# Side-chain edits to a minibinder against a Myxococcia acyl-CoA thioesterase

The target is an acyl-CoA thioesterase from Myxococcia.

Target sequence: MRHHTQRLRVNFVDTDLSGRIHYTAAMRYFETTEHALMRAVFAELDEERPMLPRVHVEADFKAMLSWEDEIDCTARILKVGRSSLTFGYDVVRSDDGLEVITGKIVAVSVDPRGRSAPLSDGLRAALEKDLAAGIP

Starting minibinder sequence: SDRLNNRLRIDRIAPDELDLRFDNLDTGRSARFHARATRVTITEGDRTTTLPSEGRDYRLRVPASIFGFDGPDTIVFSVSLDDLTLSRQ

Predicted starting complex, target first:
């Protein structure tokens, strides 16, 4: 299954006044890394992106991050359903590999009327590749 | 210690209906929110409180103790109905 890992830095805007990570910064880490993953997937396809509204978001917070910490955020395809995608996320602190956040998001492909619609065969094939080759 | 043991869940029940839950897995404390249309209903044990919301965002008052802070304070989040994004006021 496709995956992508991105090195990020915890910026001041990601922290509270004590310099610790805001709970909501995880959403931005997931979204930035997922965007990079899906951009690479669609670069291989001659297809428009489907509308993929989210229906489930979960995150487990296991350690705090501080301003200027570096992290490695991985987004991976966990499951390709008929009309749904399940994304998994890991955020680890780069210096010691400490697992800081894990997450999962389920999205559903919909047609312009908002009804669930199957994923294309091309998109399914691209998502199901066991592609580690995106790592420089 | 910088250790956490917290869980967030957001589920879309219907196009305009969300179920949200914040948990402290060490203490067993949780806050659950049911957001529908322009209202958010908060359940804490057997207490239920309804708050108005505006537009396509739901405003949530979550006890700060869920996140390991002492005292009676709350943290206010907004959740987007459109993309389930959580942000802080």
């Amino acid at each position: 299954m496709r995956h992508h890992t991105q090195r990020l830095r915890v910026n001041f805007v990601d922290t509270d006044l004590s310099g610790r990570i805001h709970y909501t910064a995880a959403m931005r880490y997931f979204e930035t890394t997922e965007h990079a993953l899906m951009r690479a997937v669609f670069a291989e396809l001659d297809e428009e992106r489907p509308m993929l509204p989210r229906v489930h978001v979960e995150a487990d917070f296991k350690a705090m991050l501080s301003w200027e910490d570096e992290i490695d955020c991985t987004a991976r395809i966990l499951k390709v359903g008929r009309s749904s995608l399940t994304f998994g996320y890991d955020v680890v602190r780069s210096d010691d590999g400490l697992e800081v956040i894990t997450g999962k998001i389920v999205a559903v492909s919909v047609d312009p009327r908002g009804r669930s619609a199957p994923l294309s065969d091309g998109l399914r094939a691209a998502l199901e590749k066991d592609l580690a080759a995106g790592i420089p | 210690s910088d250790r956490l043991n917290n869980r967030l869940r957001i589920d879309r029940i219907a196009p305009d209906e969300l179920d949200l839950r914040f948990d402290n897995l060490d203490t067993g404390r949780s806050a659950r929110f049911h957001a529908r249309a322009t209202r958010v209903t908060i359940t804490e044990g057997d207490r239920t409180t309804t708050l108005p919301s505006e537009g396509r965002d739901y405003r949530l008052r979550v006890p700060a103790s869920i996140f390991g802070f002492d005292g009676p304070d709350t943290i206010v989040f907004s959740v987007s109905l459109d993309d389930l994004t959580l942000s802080r006021q």

All structures and effects on binding described here are computed predictions, and none has been measured.

1. R9P is predicted to impair binding severely relative to the starting design, which remains the current lead. Arg9, in the binder's first strand, forms a salt bridge with target Glu58, while its neighbours Leu8 and Ile10 make backbone hydrogen bonds to target Ala59 and Val57. With proline, the model finds no reliable binding arrangement, probably because the ring distorts this strand pairing.

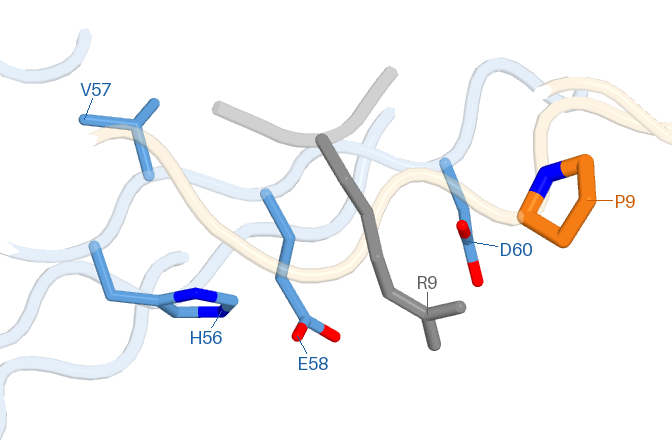
R9P overlaid on the earlier pose near target Glu58 and Asp60, with the old side chain gray, the new one orange and target residues blue. Dashes in these pictures mark polar contacts in a single prediction; the text follows the consensus of the predictions, so the two can differ.

2. F69K leaves predicted binding about the same and is not kept. The binder's loop residue Phe69 rests against target Arg20, whereas lysine forms a salt bridge with target Asp16. The charge pair may simply compensate for the lost packing.

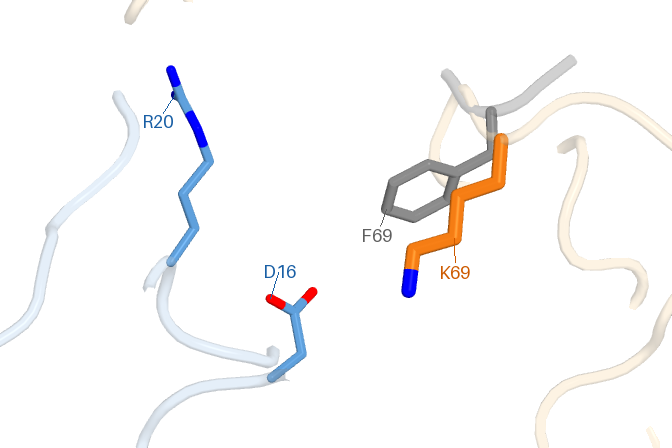
F69K with target Asp16 and Arg20.

3. D11Y is level with the current lead by the score and is set aside. On the binder's first strand, tyrosine replaces a hydrogen bond to target His56 with packing against it. The backbone of binder Ile10 gains a hydrogen bond to His56, while binder Arg9 loses its salt bridge to target Glu58, suggesting that this bridge is not indispensable.

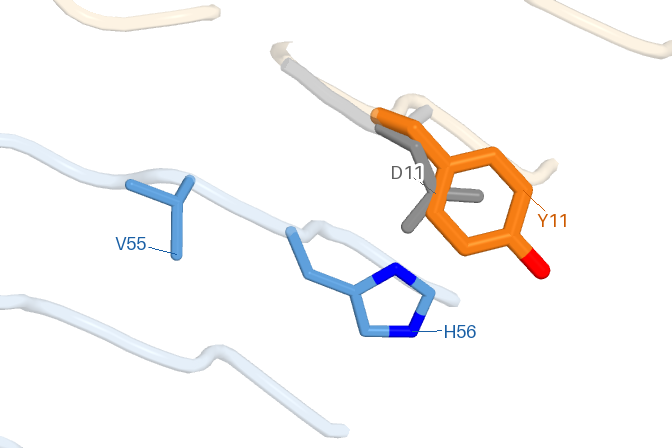
D11Y with target Val55 and His56.

4. R88Q makes no appreciable difference to predicted binding, so the current lead stands. Arg88, in the binder's last strand, only grazes target Asp16, His22 and Thr24. Glutamine lies against His22 and hydrogen-bonds to it, but such a peripheral bond may offer little over one to water.

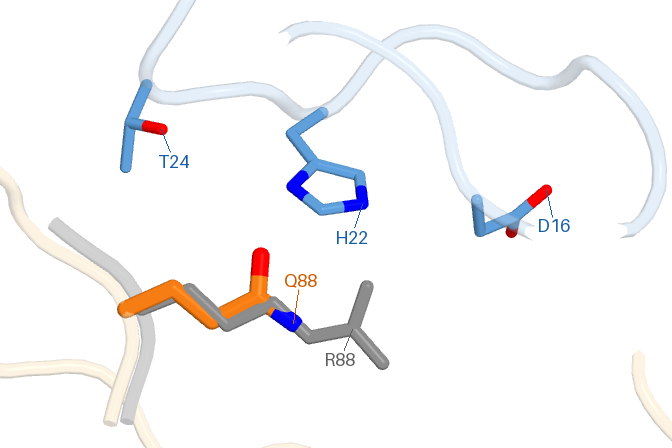
R88Q beside target Asp16, His22 and Thr24.

5. The R3E candidate is about as likely to bind as the current lead, by the model, and is not adopted. Either side chain in this binder loop merely brushes target Lys62 and Ala63, so reversing the charge yields no salt bridge there. Contacts shift elsewhere without net benefit, including a new bridge from binder Arg9 to target Asp60.

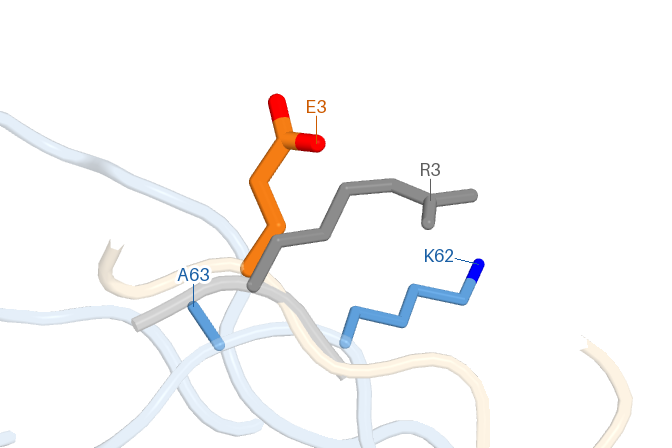
R3E beside target Lys62 and Ala63.

6. L8F is predicted neither to stabilize nor to destabilize the complex and is dropped. Phenylalanine preserves the first strand's backbone bond to target Ala59 and adds packing against target Tyr23, Met27, Val57, Ala59 and Phe61. However, binder Asn6 and Ile10 lose their packing against Phe61 and Val57, respectively. The larger ring appears to gain hydrophobic surface at its neighbours' expense.

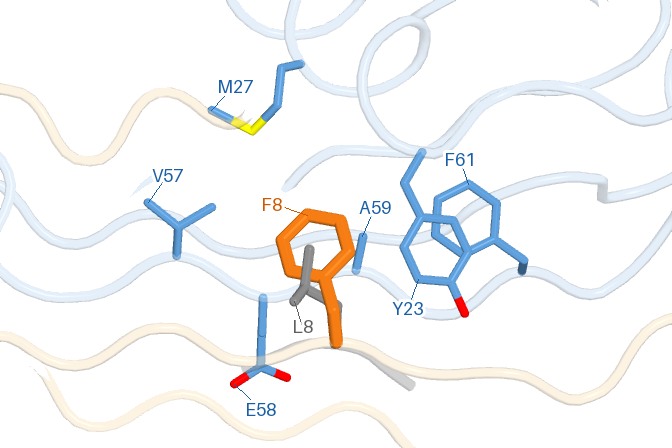
L8F among target Tyr23, Met27, Val57, Ala59 and Phe61.

7. F67V gives a comparable predicted binder and is not carried forward. Valine in this binder loop still meets target Tyr23, as phenylalanine does, although binder Asn6 loses its contact with that tyrosine. A smaller hydrophobic side chain seems sufficient here.

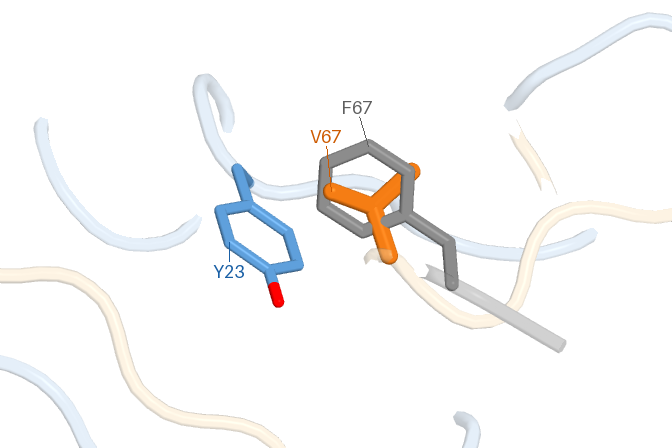
F67V with target Tyr23.

8. R7Y makes the design far less likely to bind, by the model, and is rejected. Arg7, on the binder's first strand, lies against target Asp60 and forms a salt bridge with it. The tyrosine candidate cannot be placed on the target with confidence. Loss of the charge pair is a plausible cause, though a poor fit of the ring could contribute.

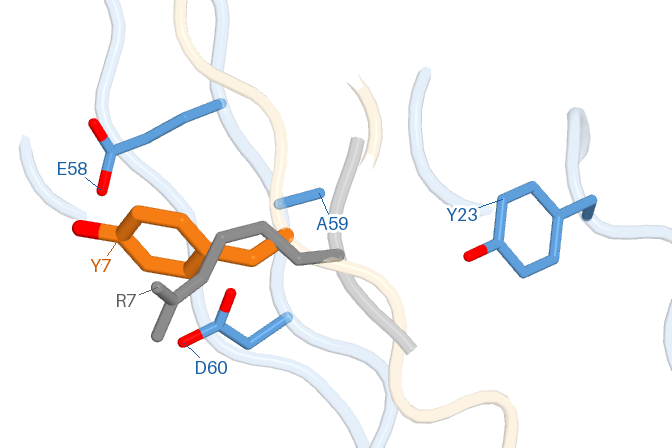
R7Y overlaid on the earlier pose near target Tyr23, Glu58, Ala59 and Asp60.

9. T38D is predicted to improve binding, and this candidate becomes the current lead. Neither threonine nor aspartate at this binder loop position makes sustained contact with the target. Binder Arg9 gains a salt bridge to target Asp60, but that bridge also appears with R3E without benefit, so the contacts do not clearly explain the gain.

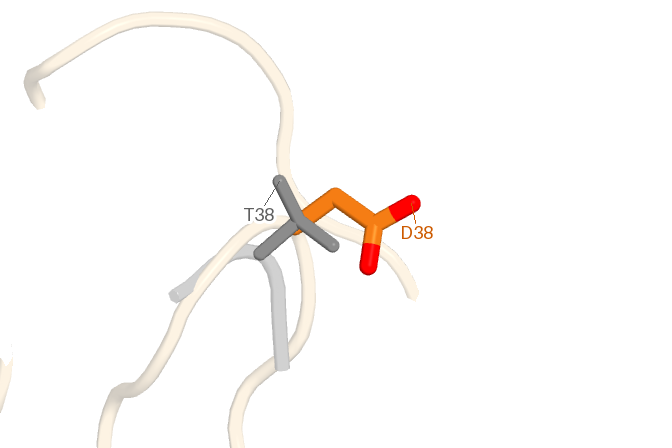
T38D, with no target residue near enough to draw.

10. D11E, made on the T38D background, leaves predicted binding essentially unchanged and is not retained. The longer glutamate keeps the hydrogen bond to target His56 and adds packing against it. Meanwhile, target Asp60 loses its packing with binder Arg7 and its bridge to binder Arg9. Together with D11Y, this suggests a tolerant position.

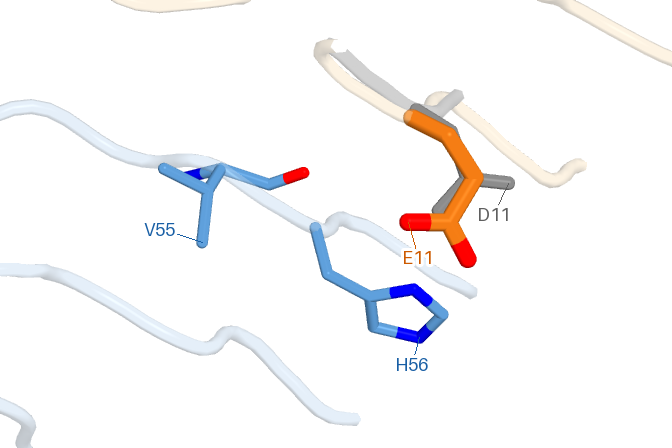
D11E with target Val55 and His56.

11. R9P, now combined with T38D, is predicted to destabilize the complex greatly and is discarded. Binder Arg9 here bridges both Glu58 and Asp60 of the target, and proline again leaves no trustworthy pose. Since other candidates lose either bridge without penalty, a disturbed strand backbone remains a likely explanation.

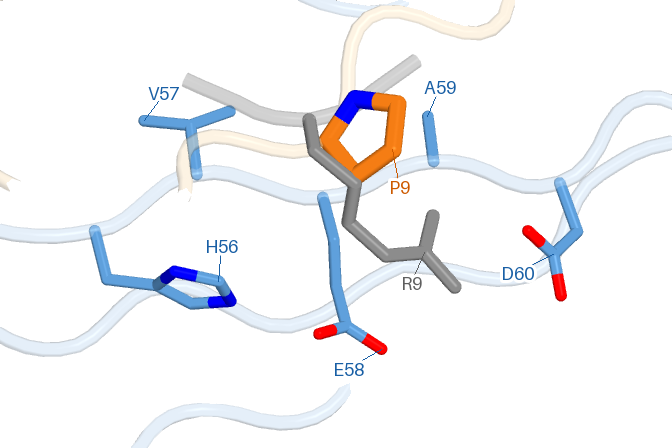
R9P overlaid on the earlier pose along target His56 to Asp60.

12. S1M gives a poorer predicted binder, so serine stays. The binder's N-terminal serine lightly touches target Met64, whereas methionine lightly touches target Leu98. These marginal contacts do not account for the decline.

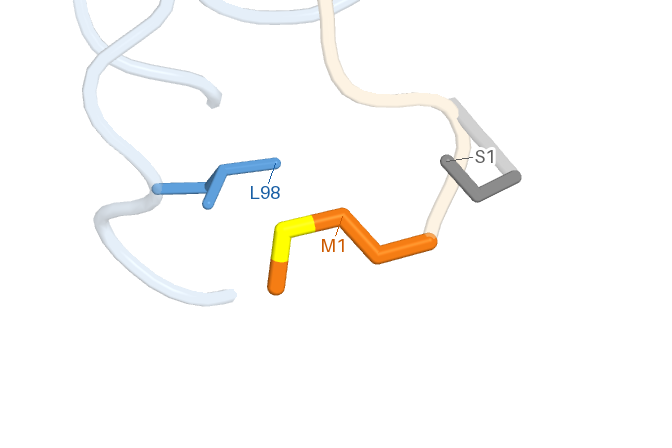
S1M near target Leu98, with the old binder overlaid on the new pose.

13. L84Y is far inferior by the score and is rejected. Leu84, in the binder's last strand, nestles against target Arg54, Val55 and Val57. Tyrosine retains these contacts and adds a hydrogen bond to the Arg54 backbone. Among other rearrangements, however, binder Ile10 loses its packing against Val57, and binder Arg9 loses packing with target Glu58 and its bridge to target Asp60. The bulkier ring probably unsettles the nearby strand pairing.

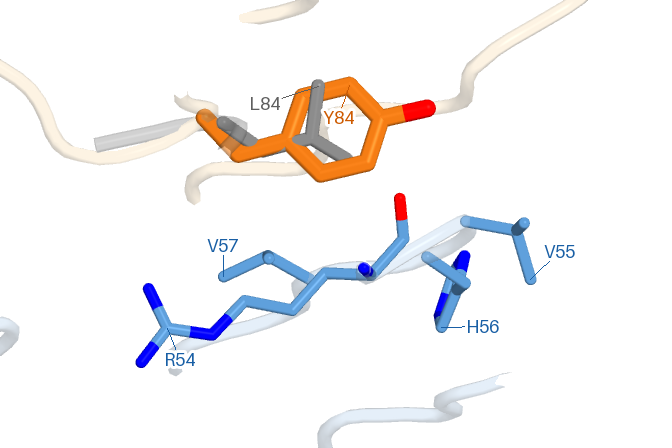
L84Y with target Arg54, Val55, His56 and Val57.

14. I10M is predicted to impair binding and is not kept. Both residues at this first-strand position contact target Val57 through side chain and backbone. Elsewhere, binder Phe77 gains packing with target Tyr23, and binder Arg7 loses packing with target Asp60. The contacts offer no clear cause, but β-branched isoleucine may support the strand better than flexible methionine.

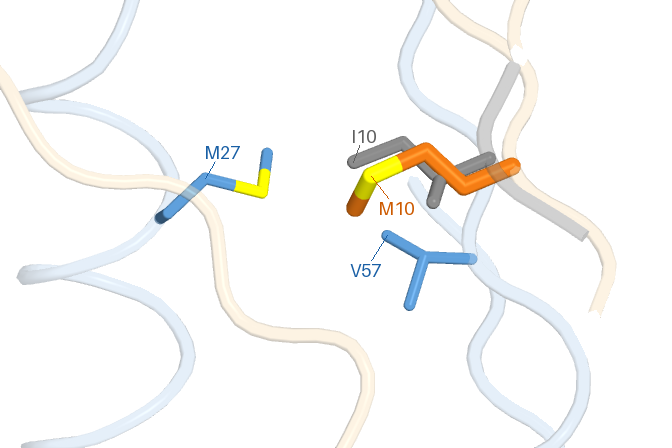
I10M with target Met27 and Val57.

15. S87I is roughly equivalent by the score, leaving the current lead in place. Either residue in the binder's last strand only skims target Thr24. Binder Phe67 gains packing with target Ile21, and binder Phe69 with target Ser18 and Arg20, while binder Phe77 and Leu86 lose theirs with Thr24. These shifts may cancel.

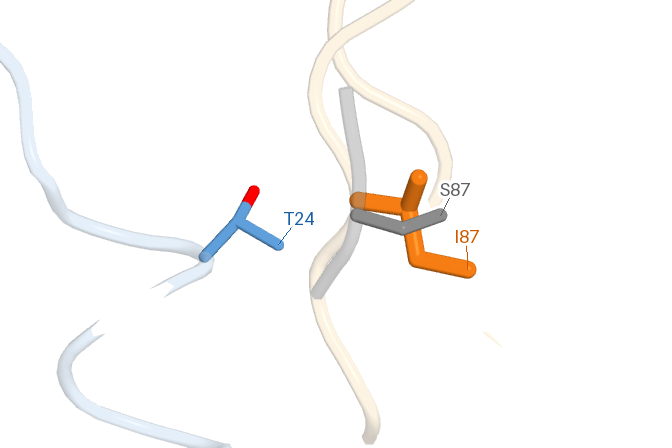
S87I beside target Thr24.

16. L84R yields a much poorer predicted binder and is discarded. Arginine maintains none of leucine's contacts with target Arg54, Val55 and Val57. Binder Arg9 also loses its salt bridges, and binder Arg12 its hydrogen bond to the Arg54 backbone. A long cation probably suits neither the valines nor the neighbouring arginine; taken with L84Y, this points to a site for a compact, nonpolar residue.

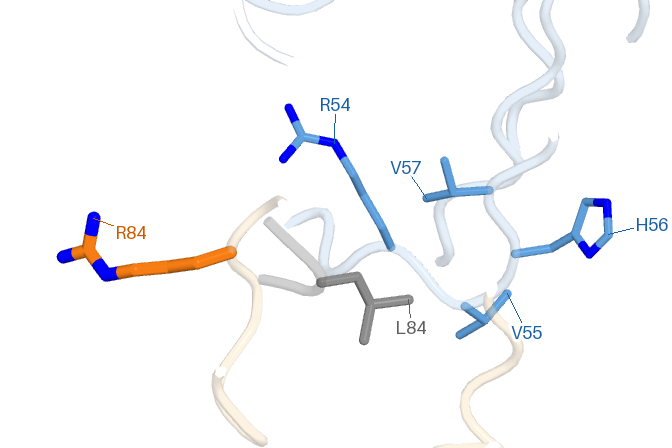
L84R with target Arg54, Val55, His56 and Val57.

17. D83G is predicted to destabilize the complex, so aspartate is retained. The backbone of binder Asp83 hydrogen-bonds to target Arg54, whereas glycine makes no lasting contact. Binder Leu84 and Arg88 gain packing with target His56 and Thr24, respectively, and binder Arg9 loses its bridge to target Asp60. Glycine may loosen the loop that leads into Leu84.

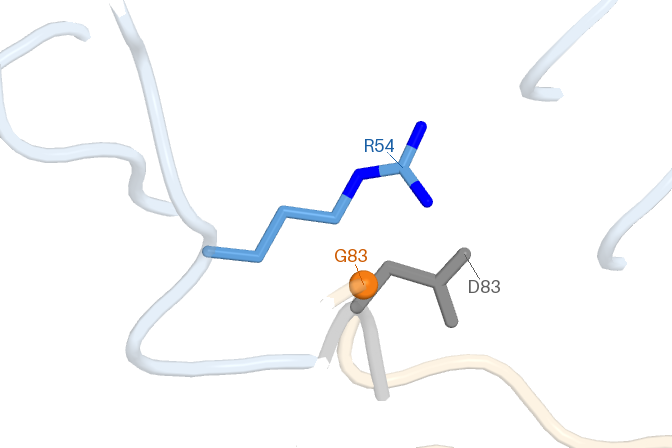
D83G beside target Arg54.

18. E54P gives a better predicted binder and joins T38D in the current lead. Neither glutamate nor proline in this binder loop engages the target consistently, so contacts leave the gain unexplained. Proline might stiffen the loop in a favorable shape.

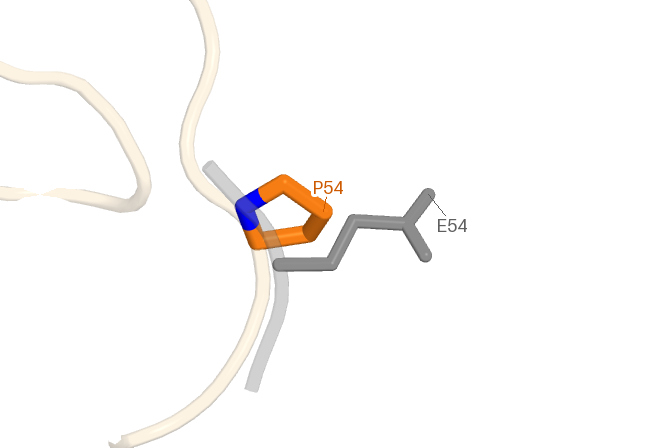
E54P, with no target residue near enough to draw.

The best design overall is T38D/E54P, which is superior to the starting design by the score and has a confidently predicted interface.

Final sequence: SDRLNNRLRIDRIAPDELDLRFDNLDTGRSARFHARADRVTITEGDRTTTLPSPGRDYRLRVPASIFGFDGPDTIVFSVSLDDLTLSRQ

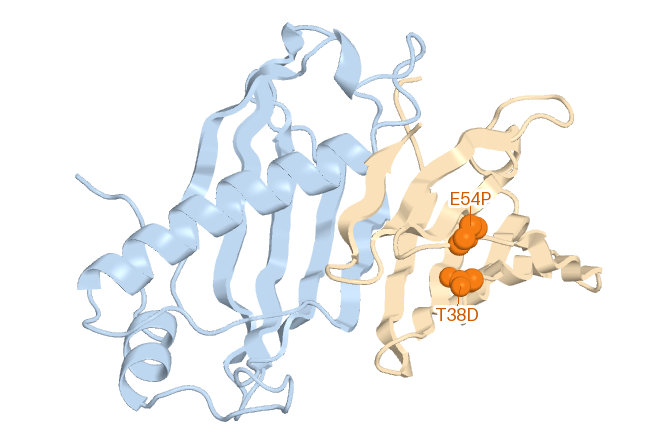
The final complex, with the target pale blue, the binder pale orange and the T38D/E54P side chains as orange spheres.

The predictions favor a binder that pairs with the target's exposed strand edge. Binder Asn6, Leu8, Ile10 and Arg12 make backbone hydrogen bonds to target Phe61, Ala59, Val57 and Val55, respectively, and the preceding binder loop extends the pairing to target Met64. Along this binder strand, the model favors arginines at positions 7 and 9, facing target Asp60 and Glu58, and isoleucine over methionine at position 10. Binder position 8 accepts leucine or phenylalanine, and position 11 an acidic residue or tyrosine.

Beside the strand, the predictions favor a compact hydrophobic residue, binder Leu84, against target Val55 and Val57, with binder Asp83 preserved next to it. Binder Phe67, Phe69, Phe77 and Leu86 cover the target surface around Ile21, Tyr23 and Thr24, although the first two need not be aromatic. The edits to avoid are proline in the pairing strand, tyrosine in place of Arg7, tyrosine or arginine at position 84, glycine at 83 and methionine at 1 or 10. Added contacts alone bring no predicted gain in these candidates. Both favored edits, T38D and E54P, lie in loops away from the target and leave the strand pairing intact.